An aspartate sits on a strand of NADH-quinone oxidoreductase subunit C from Syntrophobacteraceae, its acidic side chain among aliphatic and aromatic neighbours. Nearby helical residues add a tryptophan, a histidine and a glutamate, and the surrounding loops carry positive charges. This surface is the target for a 74-residue minibinder.

Target sequence: MSEQQTQAWLDELCAALPAGALLGRESFRGQHSLLVDPGLLVSVMKLLKDRGGFRYLADLTALDRLPREPRFLLVYHLWNHAERRLIRVKTEARGEPPTVLSVTALWTTANWHERECYDLFGVEFRGHPDLRRILTADGWVGHPLRKDYPTMGPPEVQNWVPPRYAPPAPAATPAGDEGAAS

Starting binder: GLSYSPFLTVVSDEDDDDVQIKLTVPFFDPDPGIISVYRRVPKPKNEKDRRRLKTFKVKYKGKTIIIPVDVDLN

All structures and outcomes here are computed predictions about the interface, not measurements. In the starting model, the binder's first three strands cover the aspartate, D59, and the nearby target residues W112, H113 and E116. Every substitution is made in the binder, and each design is built on and compared with the baseline, the best design so far.

Design 1. Binder F7, in the first strand, rests against target A58, D59, H77 and L86. Would F7->S be a step backward for this binder?

Prediction: Yes, binding worsens sharply, and the binder can no longer be placed with confidence. Serine is small and polar, so it probably leaves bare the patch that the phenyl ring covers. F7 stays.

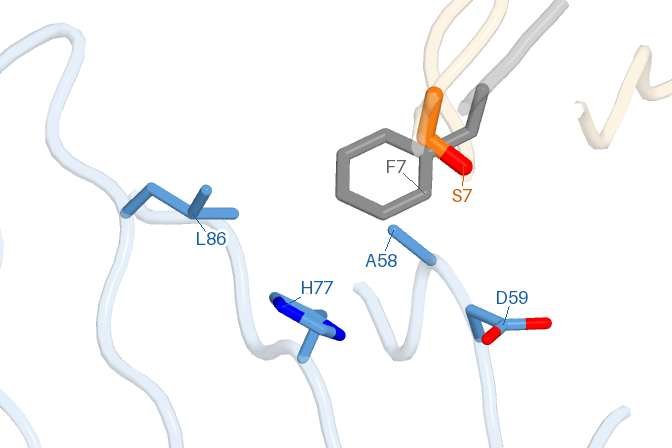
F7->S laid onto the earlier pose, with the old side chain gray, the new one orange, and target A58, D59, H77 and L86 blue. The close-ups each come from a single predicted structure, whose polar contacts are dashed; a bond that most other predictions lack is treated as absent in the text.

Design 2. Binder I35, in the third strand, has no consistent contact with the target. How does the I35->V variant stack up against the baseline on binding?

Prediction: Roughly level. Valine just grazes target Y165, and the pose shifts, trading some contacts between the binder's C-terminal end and target F28, R29 and Q31. The missing methyl group seems to matter little, and the baseline stands.

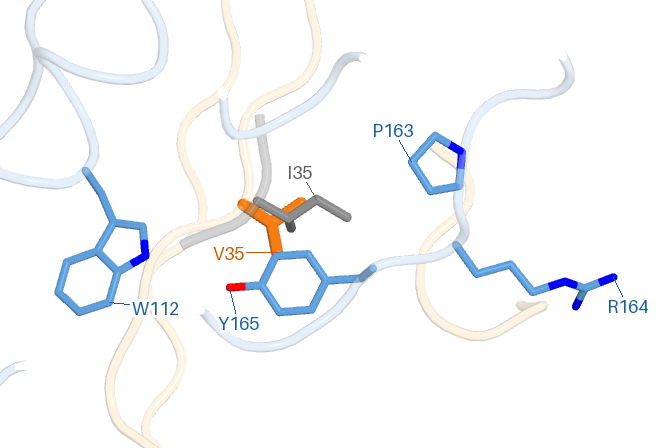
I35->V, shown with target W112, P163, R164 and Y165.

Design 3. Binder K22, in the second strand, forms salt bridges with target D59 and E116 and a hydrogen bond to the L60 backbone. What happens to binding in the K22->Y variant?

Prediction: It likely goes down a long way, and no reliable pose emerges. A bulky, neutral tyrosine presumably cannot replace a flexible positive charge between two carboxylates. K22 stays.

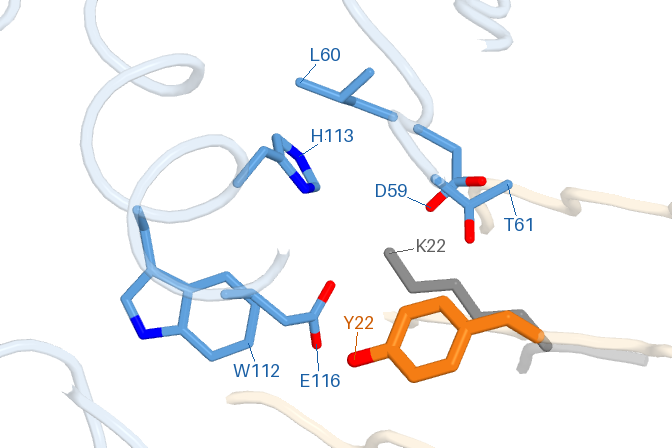
K22->Y laid onto the earlier pose, with target D59, L60, E116 and their neighbours.

Design 4. Like K22, binder S36 and Y38 engage target E116, through hydrogen bonds from the third strand. Y38 also lies against target L120, F121 and L145. Which label fits K22->L + S36->M + Y38->Q: beneficial, detrimental or neutral?

Prediction: Strongly detrimental, with no trustworthy pose. Removing a charge and two hydroxyls around target E116, along with an aromatic ring, plausibly dismantles this part of the interface. The blame cannot be divided among the substitutions, and none is kept.

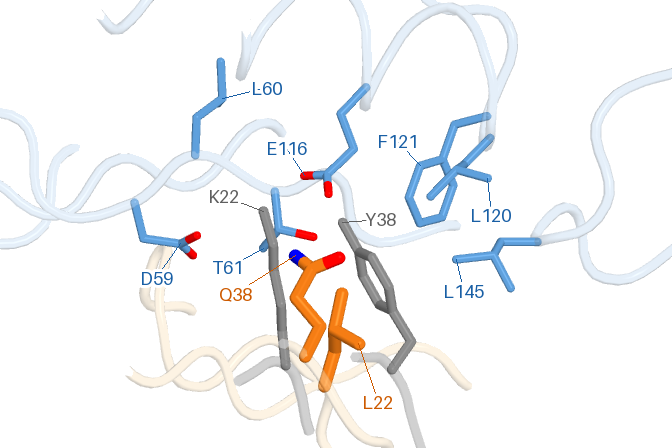
Y38->Q and K22->L laid onto the earlier pose, with target residues including D59, E116, L120, F121 and L145.

Design 5. Binder K54, in the fourth strand, makes no lasting contact with the target. True or false: would the K54->F variant outperform the baseline in binding?

Prediction: True, it would outperform it. Phenylalanine finds no regular partner either. The pose shifts, and binder D70 and L73 lose contacts with target R29 and Q31, respectively. The contacts do not explain the gain, but K54->F joins the baseline.

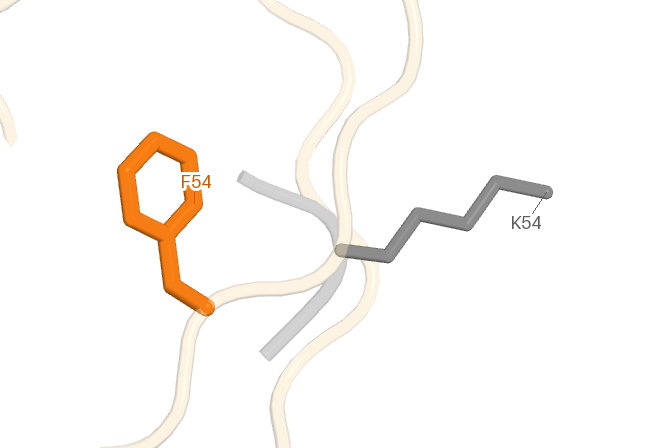
K54->F, with the old binder laid onto the new pose and no target residue near enough to draw.

Design 6. Binder D15, in a loop, now only brushes target R68. What does D15->E do to the binder's affinity for the target?

Prediction: It raises it. Glutamate keeps the negative charge and adds reach, which might suit the nearby arginine. The contact remains just as faint, however, so the cause is uncertain. D15->E is carried forward.

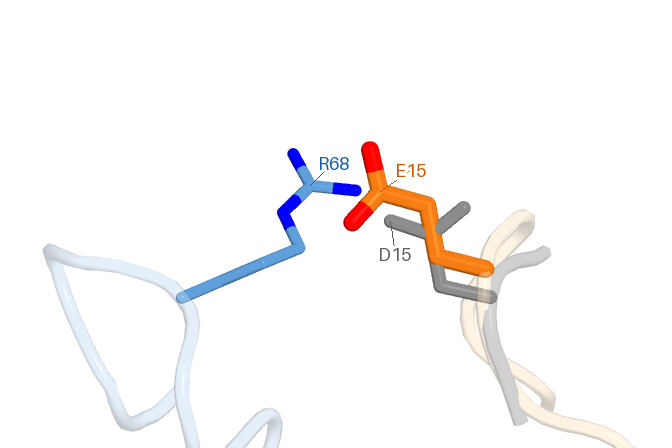
D15->E, shown with target R68.

Design 7. In the binder's second strand, T24 hydrogen-bonds to target D59 and P26 grazes target Y56. Binder R39, in the third strand, has no regular partner. Would T24->L + P26->H + R39->Q be a step backward?

Prediction: No, a step forward. L24 gives up the hydrogen bond and settles against target D59, W112 and H113, while H26 still only grazes Y56 and Q39 makes no consistent contact. Nonpolar packing against the two rings is the likeliest reason, though this design alone cannot assign credit. All three substitutions enter the baseline.

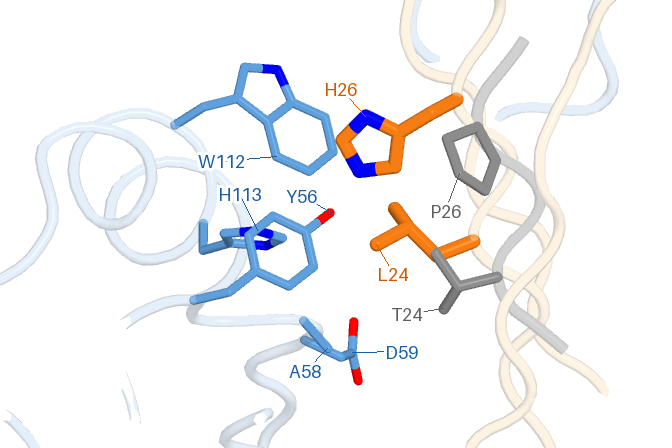
T24->L and P26->H, shown with target Y56, A58, D59, W112 and H113.

Design 8. Binder V37 and K59, in the third and fourth strands, have no stable target contacts, and D72, in the fifth, lightly touches target R29. How does V37->A + K59->T + D72->E stack up against the baseline?

Prediction: Roughly level. In a shifted pose, E72 forms a salt bridge with target R29. That pairing may be worth little in competition with water, or the other substitutions may offset it. None is kept.

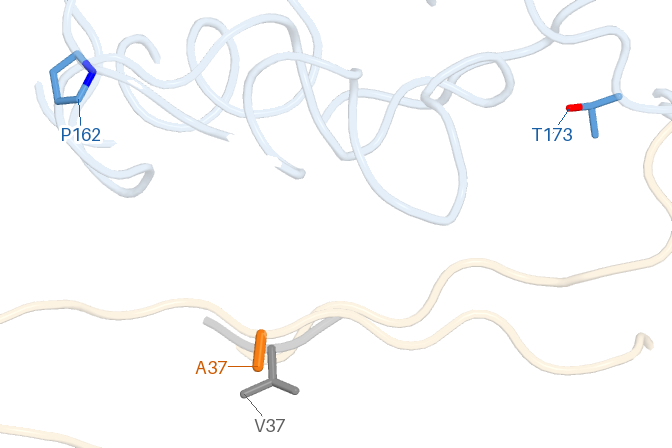
V37->A, shown with target P162 and T173.

Design 9. Binder K59, with no persistent partner on the target, now changes alone. What happens to binding in the K59->T variant?

Prediction: It likely stays put. The pose moves, but threonine gains no steady contact, suggesting that the lysine's charge contributes little here. The baseline is unchanged.

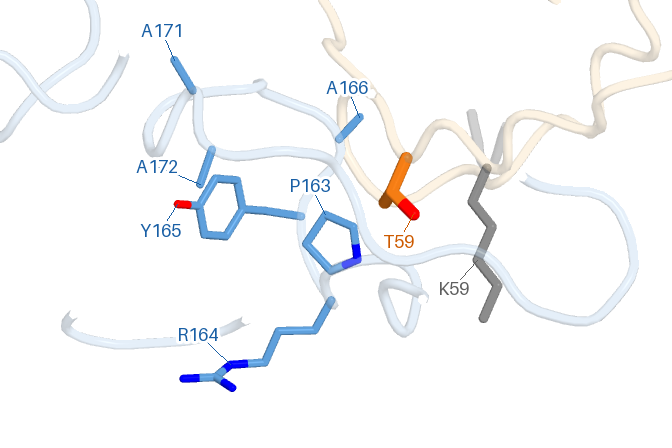
K59->T, shown with target P163 through A166, A171 and A172.

Design 10. Binder L24 sits against target D59, W112 and H113. Is L24->M beneficial, detrimental or neutral?

Prediction: Detrimental. Methionine still meets W112 and H113 but loses D59. The setback comes even though the shifted pose lets binder R40 escape the like charge of target K147 and hydrogen-bond to the L145 backbone. Leucine's branched shape probably fits better, so hydrophobicity alone seems insufficient. L24 stays.

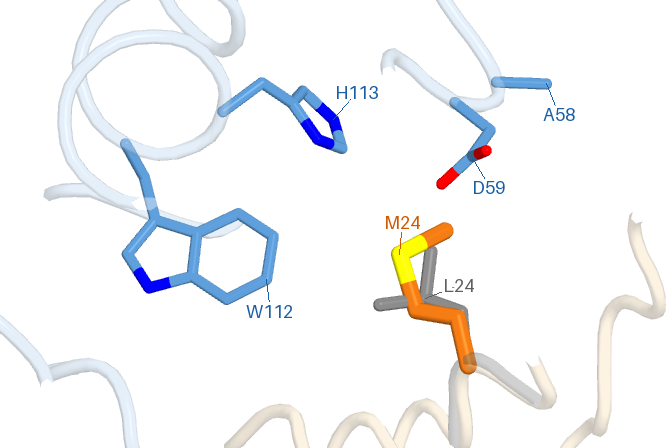
L24->M, with the old binder laid onto the new pose beside target A58, D59, W112 and H113.

Design 11. The same leucine, touching target D59, W112 and H113, reverts to threonine while binder H26 and Q39 remain. True or false: would the L24->T variant outperform the baseline?

Prediction: False, it would underperform. The pose shifts and the hydrogen bond to target D59 returns, but this position no longer packs against the rings. The reversal isolates leucine's contribution and suggests that its packing is worth more than the polar bond. L24 is retained.

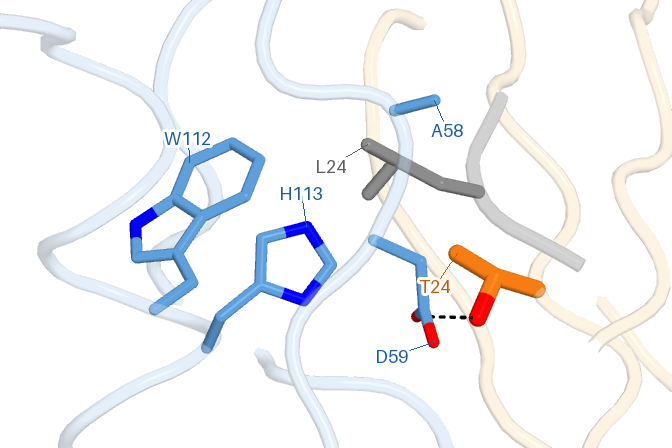
L24->T, shown with target A58, D59, W112 and H113.

Design 12. Binder I21, in the second strand, has no sustained target contact. What does I21->L do to affinity?

Prediction: Nothing meaningful; affinity holds steady. Leucine also finds no partner, as expected if it faces away from its strand neighbours Q20 and K22. The pose shifts and binder E47 loses a salt bridge to target R29, hinting again that pairing with this arginine counts for little. The baseline stands.

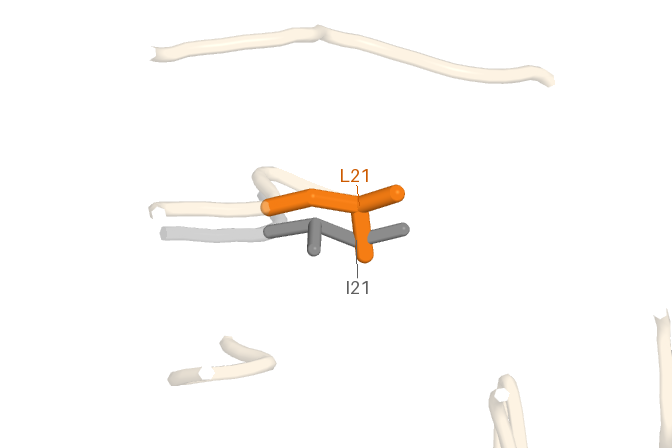
I21->L, with no target residue near enough to draw.

Design 13. Binder K22 bridges target D59 and E116, while Y38 hydrogen-bonds to target T61 and E116 and lies against L120, F121 and L145. Binder K59 has no regular contact. Would K22->Y + Y38->V + K59->Y be a step backward?

Prediction: Yes, binding worsens greatly, and no dependable pose is found. Valine lacks the ring and hydroxyl of Y38, which may hurt, but K22->Y alone already causes such a collapse. The cost of the other two is therefore unknown, and all three are dropped.

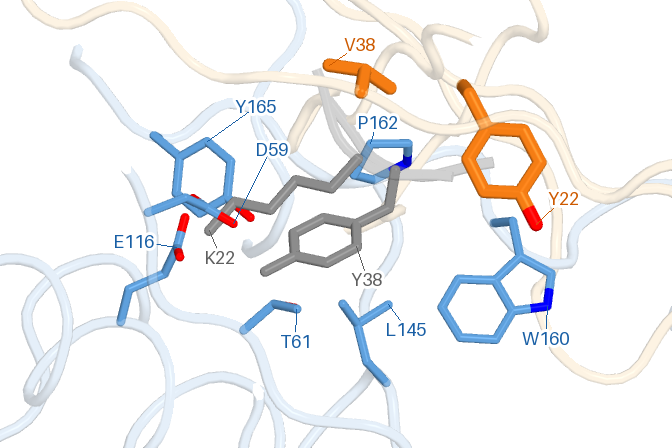
Y38->V and K22->Y laid onto the earlier pose, with target residues including D59, T61, E116 and L145.

Design 14. Binder K59, still without a stable target partner, gives way to a large aromatic side chain. How does K59->W stack up against the baseline on binding?

Prediction: Roughly level. The pose shifts, yet even tryptophan makes no lasting contact. With threonine also neutral, this position appears to lie outside the working interface. K59 stays.

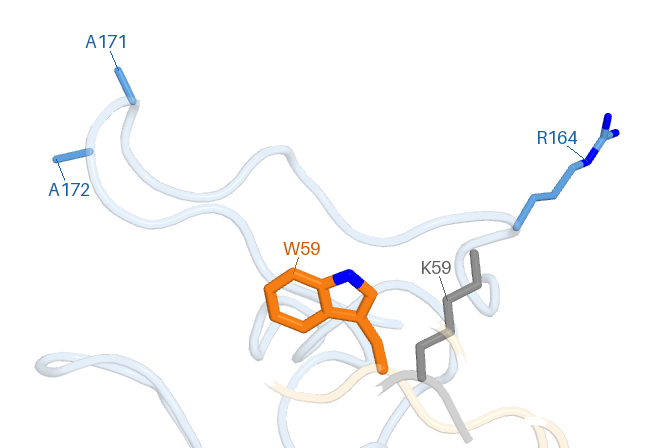
K59->W, shown with target R164, A171 and A172.

Design 15. Binder V11, in the first strand, nestles against target L63 and V75. What happens to binding in the V11->A variant?

Prediction: It likely goes down. Alanine scarcely reaches L63 and loses V75, and as the pose shifts, binder V10 loses its backbone hydrogen bond to target R88. A lone methyl group is probably too small to cover this nonpolar patch and hold the strand in place. V11 stays.

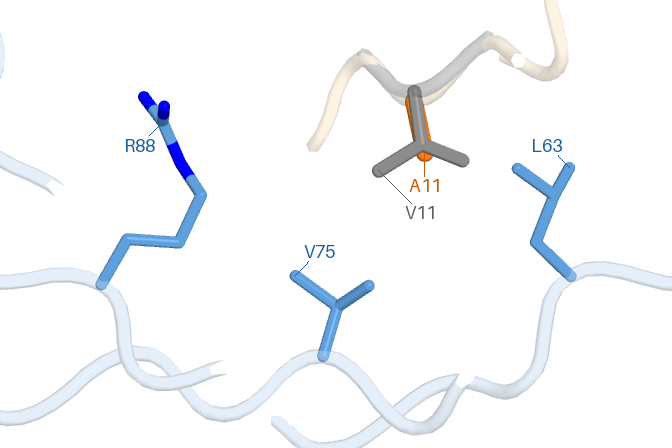
V11->A, shown with target L63, V75 and R88.

Design 16. Binder T9, in the first strand, hydrogen-bonds to target D59 and touches H77. Binder L24 rests on target D59, W112 and H113, and R40, in the third strand, lies near the like charge of target K147. Which label fits T9->Q + L24->T + R40->M: beneficial, detrimental or neutral?

Prediction: Detrimental. Q9 keeps the old contacts and adds target T61, M40 has no steady partner, and T24 swaps packing for a hydrogen bond to D59. In the shifted pose, binder H26 gains a hydrogen bond to target Y56, while Y38 loses its bond to target E116. L24->T hurts on its own and may explain the result, leaving the other two unresolved. None is kept.

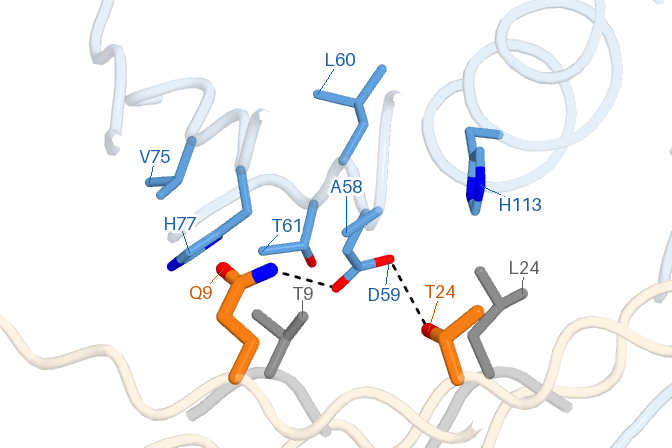
T9->Q and L24->T, shown with target residues including D59, T61, H77 and H113.

Design 17. Binder V11 touches target L63 and V75, L24 touches target D59, W112 and H113, and loop residue E47 forms a salt bridge with target R29. True or false: would V11->I + L24->N + E47->I outperform the baseline?

Prediction: False, it would underperform. I11 keeps both partners, while N24 replaces packing with hydrogen bonds to target D59 and the A58 backbone. The pose shifts, and binder positions 47 and 50 lose their salt bridge and packing with target R29. A polar residue at 24 is a plausible cause, as with threonine, but it is not isolated here. The baseline stands.

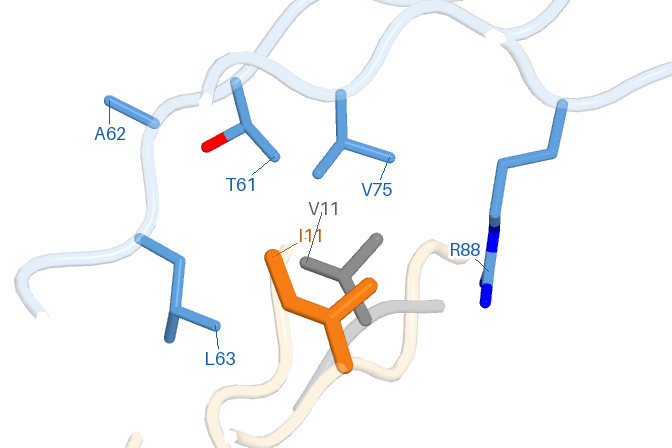
V11->I, shown with target T61, A62, L63, V75 and R88.

The best overall is design 7, which carries D15->E + T24->L + P26->H + R39->Q + K54->F. It is predicted to bind far better than the starting binder, with moderate confidence in its modelled interface.

Final binder: GLSYSPFLTVVSDEEDDDVQIKLLVHFFDPDPGIISVYQRVPKPKNEKDRRRLFTFKVKYKGKTIIIPVDVDLN

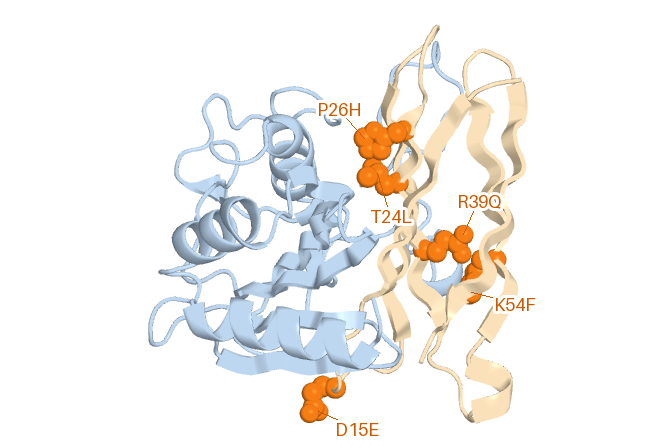
The whole final complex, with the target pale blue, the binder pale orange, and side chains that differ from the start as orange spheres.

The predictions favor a binder that meets target D59 with both charge and packing. That means lysine at binder position 22 to bridge D59 and E116, phenylalanine at 7 against A58, D59, H77 and L86, and leucine at 24 against D59, W112 and H113. At 11, they favor a branched nonpolar side chain that reaches target L63 and V75. Binder S36 and Y38 look worth keeping around target E116, although neither is tested alone. Binder F54 and E15 are also favored, for reasons the contacts leave unclear.

The changes to avoid are serine at 7, alanine at 11, replacing the charge at 22 with neutral bulk, and threonine or methionine at 24, probably along with asparagine. Position 59 tolerates quite different side chains, and 21 and 35 accept conservative swaps, all without predicted gain. Extra polar contacts offer no guarantee: salt bridges to target R29 come and go with little computed effect, and at position 24 the models prefer close nonpolar packing to a hydrogen bond.